# Shaping an antibody against a muconolactone isomerase domain

A lysine projects from a helix of our target and meets glutamates on the antibody, a charged anchor beside a largely nonpolar patch. The target is a muconolactone isomerase domain-containing protein from Actinomycetes, and the binder is an antibody Fv.

Target sequence: MRMMLRLQVPAEAGSQAMRAGRIGPLMQDLMKRVQPEAAYFHEQNGMRGASIVFDLESPALMPAIAEPLYQELGATVEFLPVMNMEDMQQALAEVQPDS

Starting design: VH: QVQLVQSGAEVKKPGASVKVSCKASGYTVNRYWTEWVRQAPRQGLEWMGEIFPNFDLTRLNQKFKDRVTMTRDTSTSTVYMELSSLRSEDTAVYYCARNAPRLPMAYWGQGTLVTVSS VL: DIVMTQTPLSLSVTPGQPASISCRSSQSLLGSDGFTKLYWYLHKPGQPPQLLIYEVSNRLSGVPDRFSGSGSGTDFTLKISRVEAEDVGVYYCMQDVQPPDTFGGGTKVEIK

Predicted starting complex, target first:
């Protein structure tokens, strides 16, 4: 299932992790775990964050993905199902089967 | 079906370079980490580094950092490992291997013998 | 670098008898995600290596249940309850908790 992981890191916790050199290794581990289709790094509301699109094979994998982010960064983590353009075209075809 | 097909055996002189290819089939190469591992004669397995083609993201073993380059060509579904300034100690079989979620080096190429001799 | 030490270096086993391979790491292999990053590979003659066991004790699909992995912390074991001719090869433990990924020195298993 195509999933977007959104994370935000509180400013102080993120600054502590940056000074400790922990951000790079944590992002490397995340990239290895989810093997994303796309990844964007941003700052929103004064907090470091990322938006990462990947294929979630089972909801049972969500805790292993999220837990290092909670414990190491104090991050807020959201998972949301998303569609790319092809997924969206498929969805529209199903609600308008005779088009 | 996942398959990694490597380039053929090579014979090189000391000081030369070698570039080994790893062509992926049955999957999108840019969506997975590819690892490079070698085995010298009568020796164990040695990790050389890894590439995530989608972002051209690499991590290299510091032992080889200045001599190894990993690249990709997503249009041909191929990753490459280039080792420069070859020495006789670099004589080995070189493998590429693809990760799967939680499964490091789950799928392996057939290996490429590189012989470095005077 | 994390040093992985395997014992014994070789095993000569009568068919149908058990085999046991030890792997020790120089530090804990527990990842930040709560999984222990210890893996077992088999390198059969004339084939590339193949993954057998992931995260200490989980068999890959298609791996016979006569293979079992165990351990924690820094001490790990691969057991083959009844060795068969197809089990011949060199077994390696491997860690990927931190780079560089490192392998044990290998354990050659032979049928006598």
């Amino acid at each position: 299932m195509r999933m977007m992981l959104r994370l935000q890191v509180p400013a102080e916790a993120g600054s502590q992790a940056m000074r400790a050199g922990r951000i790079g290794p944590l992002m490397q581990d995340l990239m290895k775990r989810v093997q994303p289709e796309a990844a964007y790094f941003h700052e929103q509301n004064g907090m470091r964050g990322a938006s990462i699109v990947f294929d979630l094979e089972s909801p049972a994998l969500m805790p292993a993905i999220a837990e290092p982010l909670y414990q190491e960064l104090g991050a807020t983590v959201e998972f949301l199902p998303v569609m790319n353009m092809e997924d969206m075209q498929q969805a529209l075809a199903e609600v308008q089967p005779d088009s | 079906q996942v398959q990694l097909v490597q380039s053929g055996a090579e014979v090189k002189k000391p000081g030369a370079s070698v570039k080994v290819s790893c062509k992926a089939s049955g999957y999108t190469v840019n969506r997975y980490w590819t690892e490079w591992v070698r085995q010298a004669p009568r020796q164990g397995l040695e990790w050389m580094g890894e590439i995530f083609p989608n972002f051209d993201l690499t991590r290299l073993n510091q032992k080889f950092k200045d001599r190894v380059t990993m690249t990709r060509d997503t249009s041909t579904s191929t990753v490459y490992m280039e080792l420069s300034s070859l020495r006789s100690e670099d004589t080995a079989v070189y493998y590429c291997a693809r990760n799967a979620p939680r499964l490091p080096m789950a799928y392996w190429g057939q290996g490429t013998l590189v012989t470095v001799s005077s | 670098d994390i040093v992985m030490t395997q014992t014994p270096l070789s095993l000569s086993v009568t068919p149908g008898q058990p085999a046991s391979i030890s792997c020790r790491s120089s530090q804990s292999l527990l990842g930040s995600d709560g999984f222990t990053k210890l893996y077992w590979y088999l390198h059969k003659p004339g084939q590339p290596p193949q993954l057998l066991i992931y995260e200490v004790s989980n068999r890959l699909s298609g791996v016979p249940d006569r293979f079992s992995g165990s351990g924690s912390g820094t001490d790990f074991t691969l057991k083959i309850s009844r060795v068969e001719a197809e089990d011949v090869g060199v077994y390696y433990c491997m860690q990927d908790v931190q780079p560089p990924d490192t392998f044990g020195g290998g354990t050659k298993v032979e049928i006598k």

That lysine is Lys32. Target residues have no prefix, while binder residues carry H: or L: for the heavy or light chain, numbered sequentially along each. All structures and outcomes here are computed predictions, with no experiment behind them.

## Trial 1: H:R31Y

H:R31Y, in the binder's CDR-H1, is predicted to strongly disfavor binding. H:Arg31 rests against Glu37, and with tyrosine the complex cannot be modeled reliably. Losing a positive charge beside an acidic residue may be responsible, but there are no trustworthy new contacts to inspect. We keep arginine.

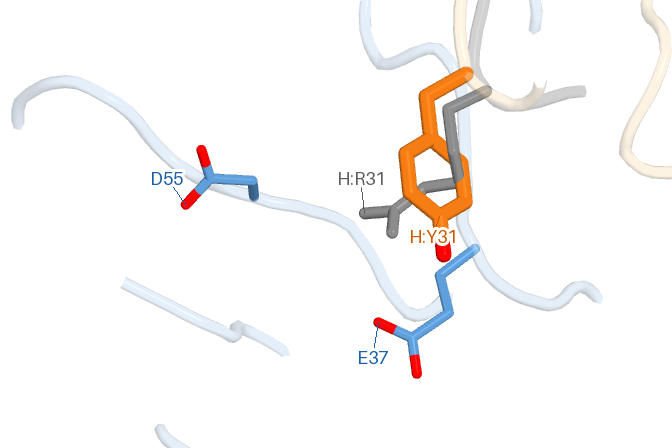
H:R31Y near target Glu37 and Asp55, with the old side chain gray, the new one orange and target residues blue. Each close-up shows one of several predicted models, with close polar atoms joined by dashes; some don't hold up in repeat predictions, and the text doesn't count them.

## Trial 2: L:G31Y

For L:G31Y, the predicted result is a gain in binding over the starting design. Glycine at this CDR-L1 position makes no lasting contact. Tyrosine hydrogen-bonds to Asp29 and lies against both Asp29 and Pro68, probably helping because it offers a polar tip and a broad ring together. Elsewhere, L:Asp96 gains a salt bridge to Lys32, and the H:Trp33 backbone bonds to Gln35. We carry the mutation forward.

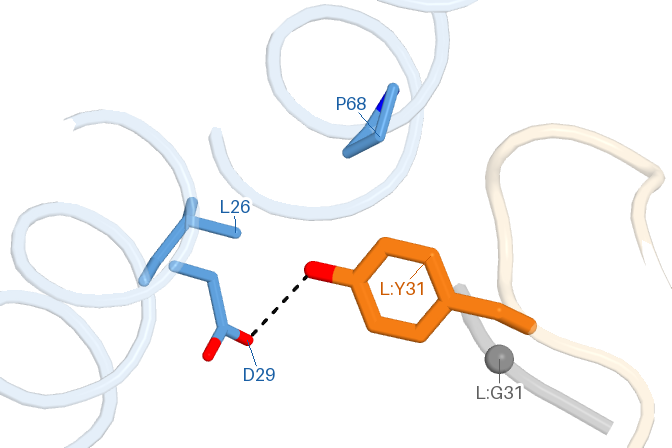
L:G31Y with target Leu26, Asp29 and Pro68.

## Trial 3: H:W33Y

With H:W33Y, the binder is expected to grip the target better. In CDR-H1, tyrosine preserves tryptophan's packing against Met31, Lys32 and Gln35, and its backbone bond to Gln35. A hydrogen bond to the Met31 backbone disappears, while H:Arg59 gains one to Gln28. The smaller ring may fit more easily, though the contacts alone do not settle this. Tyrosine stays.

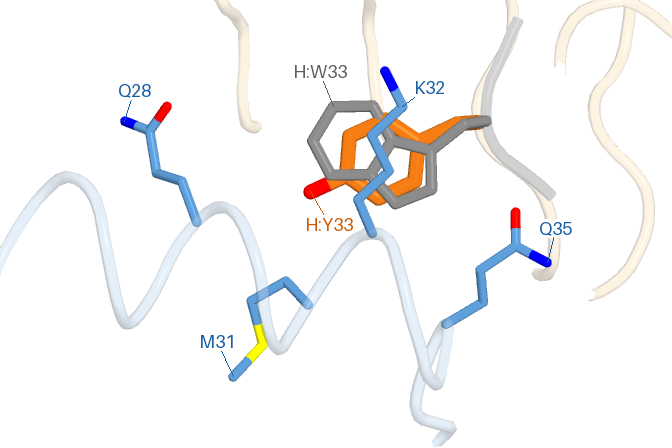
H:W33Y with target Gln28, Met31, Lys32 and Gln35.

## Trial 4: H:F55T

When you put H:F55T into the binder, predicted affinity falls sharply. H:Phe55 in CDR-H2 covers Met31, Pro36, Ala38 and Ala39, whereas threonine finds no stable contact. It is probably too short and polar for this hydrophobic patch.

The disturbance spreads: H:Leu57 leaves Met31, H:Arg59 loses its bond to Gln28, and L:Asp33 loses its salt bridge to Arg33, although L:Tyr31 now reaches that arginine. We keep phenylalanine.

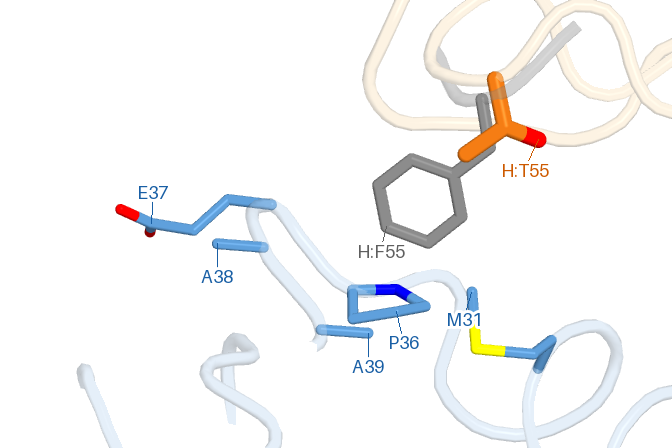
H:F55T with target Met31 and Pro36 through Ala39.

## Trial 5: L:D96Y

The modeled complex suggests that L:D96Y loosens binding relative to the best design so far. L:Asp96 in CDR-L3 forms a salt bridge with Lys32; tyrosine merely leans against it. H:Glu35 and L:Asp101 also lose their bridges to this lysine, so a bulky neutral ring appears to upset the surrounding acidic cluster. Aspartate remains.

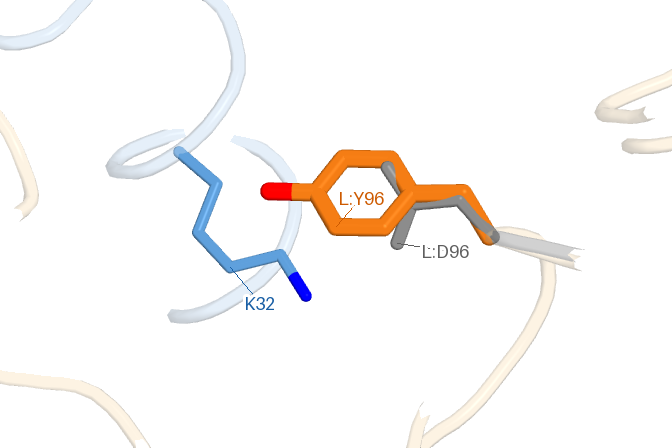
L:D96Y beside target Lys32.

## Trial 6: H:Y32K

H:Y32K, in CDR-H1, has a neutral influence on predicted binding. Both side chains only graze Gln35, which may explain why such different chemistry matters so little. H:Arg31 picks up packing against Glu37 without evident benefit. The mutation is not retained.

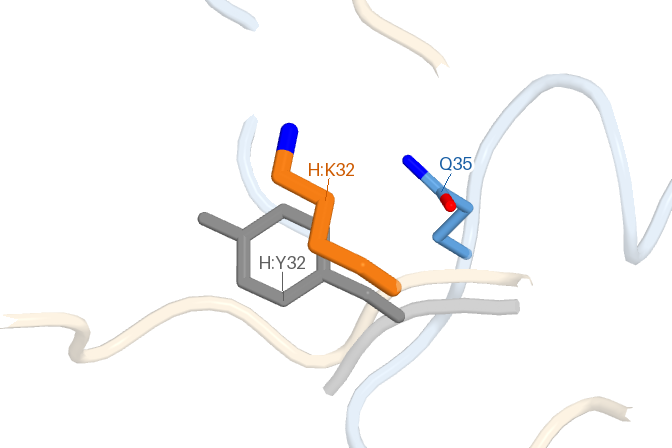
H:Y32K beside target Gln35.

## Trial 7: H:F55S

For H:F55S, the computed result is a large loss of binding against the best design so far. The variant has no dependable placement on the target, so its contacts are unknown. Serine, like threonine, presumably cannot replace the ring's coverage of Met31, Pro36, Ala38 and Ala39. Phenylalanine stays.

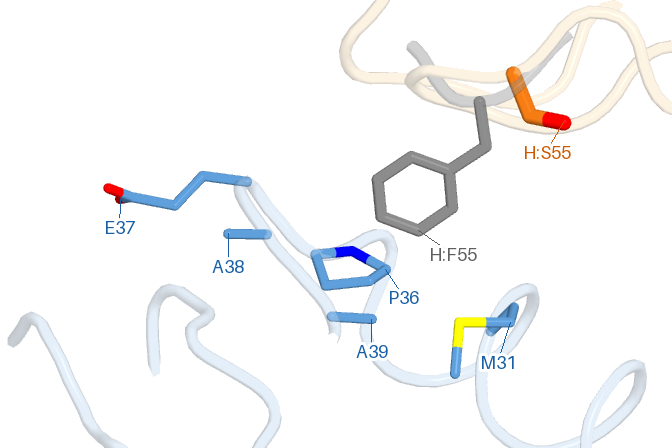
H:F55S laid onto the earlier design's pose, with target Met31 and Pro36 through Ala39.

## Trial 8: H:N54D

With H:N54D, the binder is predicted to hold the target less well. H:Asn54 in CDR-H2 hydrogen-bonds to the backbone of Pro36 and Glu37, while aspartate hardly reaches Glu37. Aspartate has a similar shape but lacks the amide's hydrogen-bond donor and brings negative charge toward a glutamate, and either could hurt. H:Arg31 gains packing and a salt bridge with Glu37, and H:Arg102 meets Leu61, but these do not compensate. We keep asparagine.

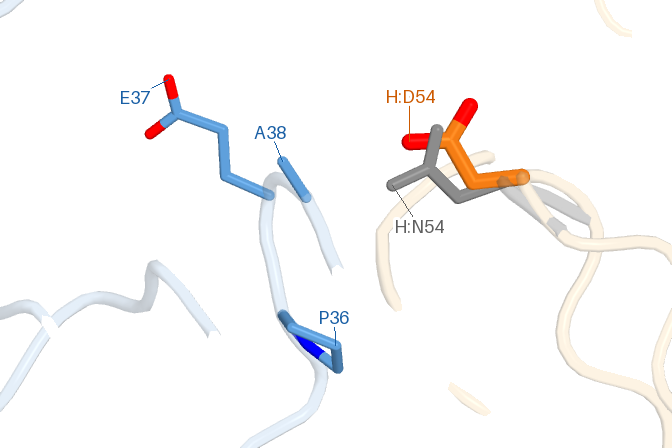
H:N54D with target Pro36, Glu37 and Ala38.

## Trial 9: L:Y31G

When you restore the original glycine with L:Y31G, computed affinity falls. The hydrogen bond to Asp29 and the packing against Asp29 and Pro68 vanish, with nothing in their place. This reversal supports our reading of trial 2, and tyrosine remains.

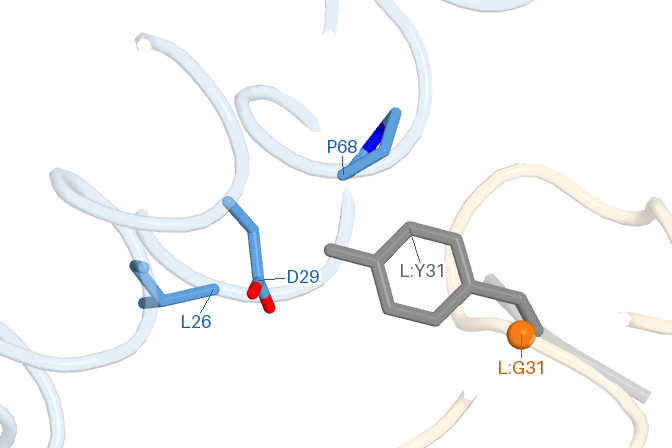
L:Y31G with target Leu26, Asp29 and Pro68.

## Trial 10: L:S32T and L:K37Y

The modeled complex suggests that L:S32T and L:K37Y together tighten binding. Both lie in CDR-L1. Threonine sits against Pro68, as serine does. L:Lys37 places a positive charge near Arg33, whereas tyrosine packs against that arginine and hydrogen-bonds to it. H:Arg102 also gains contact with Leu61.

Trading repulsion for attraction is a plausible explanation, but neither mutation is tested alone, so the credit belongs to the pair. Both go forward.

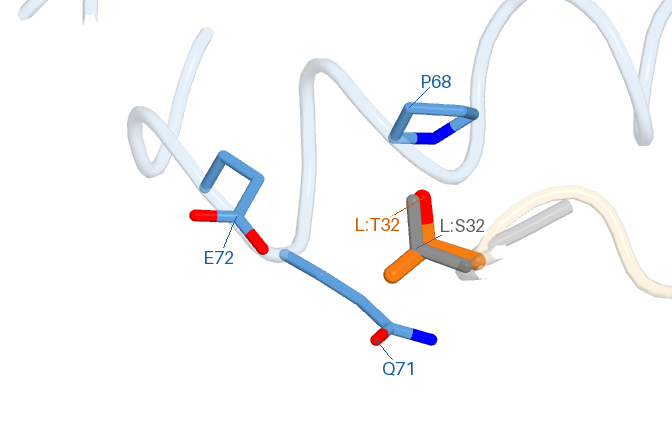
L:S32T with target Pro68, Gln71 and Glu72.

## Trial 11: L:Y31G

Within the updated CDR-L1, L:Y31G is again predicted to disfavor binding. L:Tyr31 now hydrogen-bonds to Asp29 and Arg33 and packs against these and Pro68; glycine holds none of them. L:Thr32 also slips off Pro68, and H:Tyr32 off Gln35, suggesting that the ring helps seat other residues. We keep tyrosine.

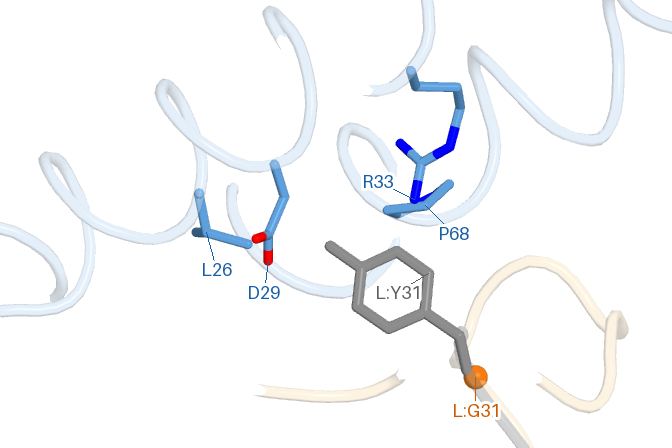
L:Y31G with target Leu26, Asp29, Arg33 and Pro68.

## Trial 12: H:F52Y

For H:F52Y, predicted binding is on a par with the best design so far. Either ring at this CDR-H2 position lies against Gln35 and Pro36, and tyrosine adds hydrogen bonds to their backbone. L:Thr32 gains contact with Gln71, while H:Tyr32 leaves Gln35 and H:Arg102 leaves Leu61. The new bonds may only repay the cost of taking a hydroxyl out of water. Phenylalanine stays.

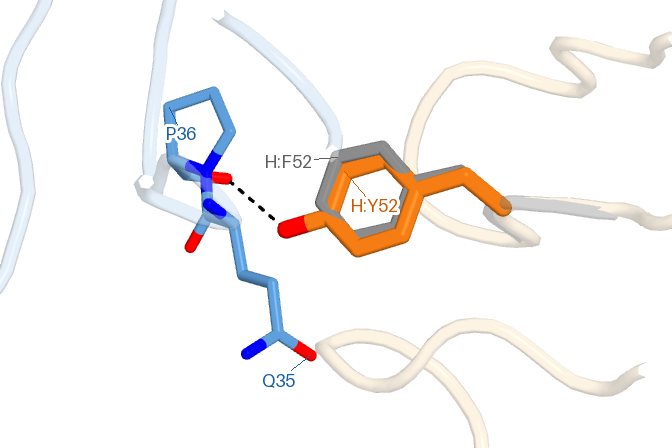
H:F52Y with target Gln35 and Pro36.

## Trial 13: H:N99T

With H:N99T, the binder's modeled grip improves. H:Asn99 in CDR-H3 only brushes Lys32 and Gln35, while threonine bonds to Gln35 through its own backbone. H:Pro101 trades Glu57 for Arg33 and Gln35, and H:Tyr32 loses its packing against Gln35. Since the new bond uses the main chain, the branched side chain may act by shaping the loop. We adopt threonine.

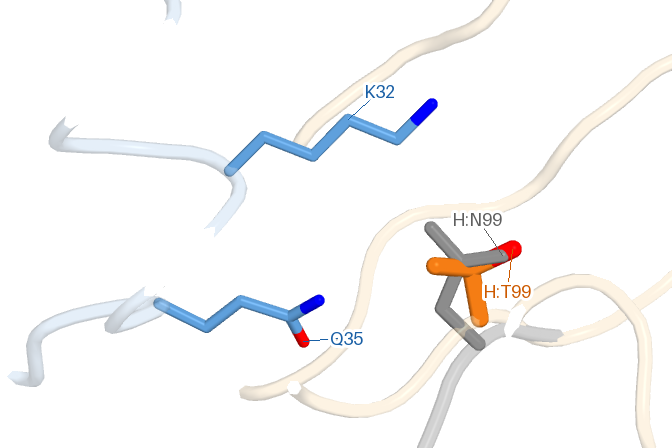
H:N99T with target Lys32 and Gln35.

## Trial 14: H:F52Y

When you put H:F52Y into this newer design, predicted affinity holds steady. Tyrosine again keeps the packing against Gln35 and Pro36 and bonds to their backbone. This time the backbone bonds from H:Tyr33 to Gln35 and from L:Asp96 to Arg33 are lost, so gains and costs may again cancel. We retain phenylalanine.

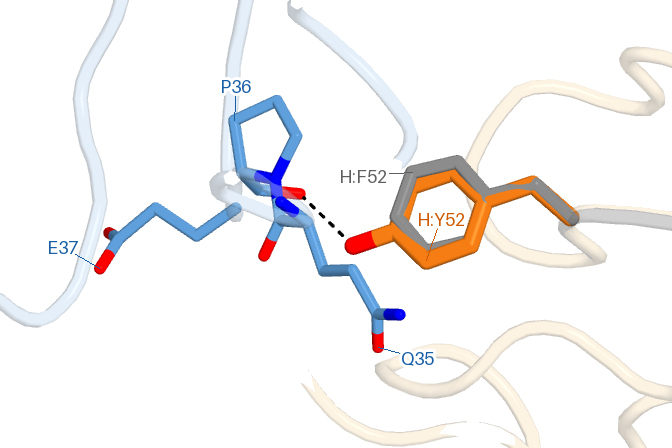
H:F52Y with target Gln35, Pro36 and Glu37.

## Trial 15: H:N54R

The modeled complex suggests that H:N54R leaves binding about the same. Arginine preserves asparagine's hydrogen bond to the Pro36 backbone and replaces the bond to Glu37 with packing. Both side chains can donate hydrogen bonds and neither is negative, which may be why they fare better than aspartate. Asparagine remains.

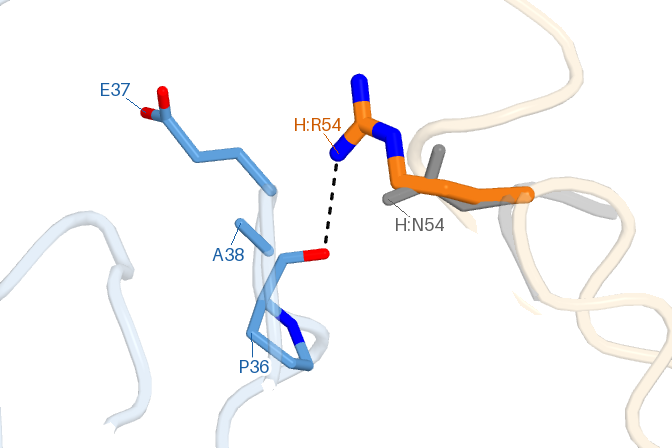
H:N54R with target Pro36, Glu37 and Ala38.

## What this target wants from a binder

The best design overall carries H:W33Y, H:N99T, L:G31Y, L:S32T and L:K37Y. It is predicted to bind far better than the start, and its interface is modeled with confidence.

Final design: VH: QVQLVQSGAEVKKPGASVKVSCKASGYTVNRYYTEWVRQAPRQGLEWMGEIFPNFDLTRLNQKFKDRVTMTRDTSTSTVYMELSSLRSEDTAVYYCARTAPRLPMAYWGQGTLVTVSS VL: DIVMTQTPLSLSVTPGQPASISCRSSQSLLYTDGFTYLYWYLHKPGQPPQLLIYEVSNRLSGVPDRFSGSGSGTDFTLKISRVEAEDVGVYYCMQDVQPPDTFGGGTKVEIK

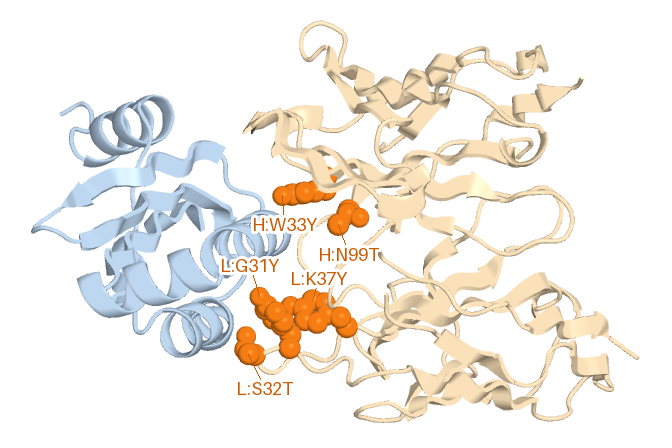
The final complex, with the target pale blue, the binder pale orange and side chains that differ from the start as orange spheres.

The predictions favor an acidic cluster around Lys32, formed by H:Glu35, H:Glu50, L:Asp96 and L:Asp101, with H:Tyr33 packed alongside. They favor a large hydrophobic side chain, H:Phe55, over the patch around Met31 and Pro36, and a hydrogen-bond donor such as H:Asn54 facing the adjacent backbone. H:Arg31 is preferred to tyrosine beside Glu37, and H:Thr99 to asparagine beside Gln35. On the light chain, they favor L:Tyr31 spanning Asp29, Arg33 and Pro68, together with the pair L:Thr32 and L:Tyr37.

They argue against small polar replacements for H:Phe55, aspartate in place of H:Asn54, a ring in place of L:Asp96, and stripping the side chain from L:Tyr31. Adding a hydroxyl to H:Phe52 brings extra hydrogen bonds but no predicted advantage, so judge each new contact by what happens across the whole interface.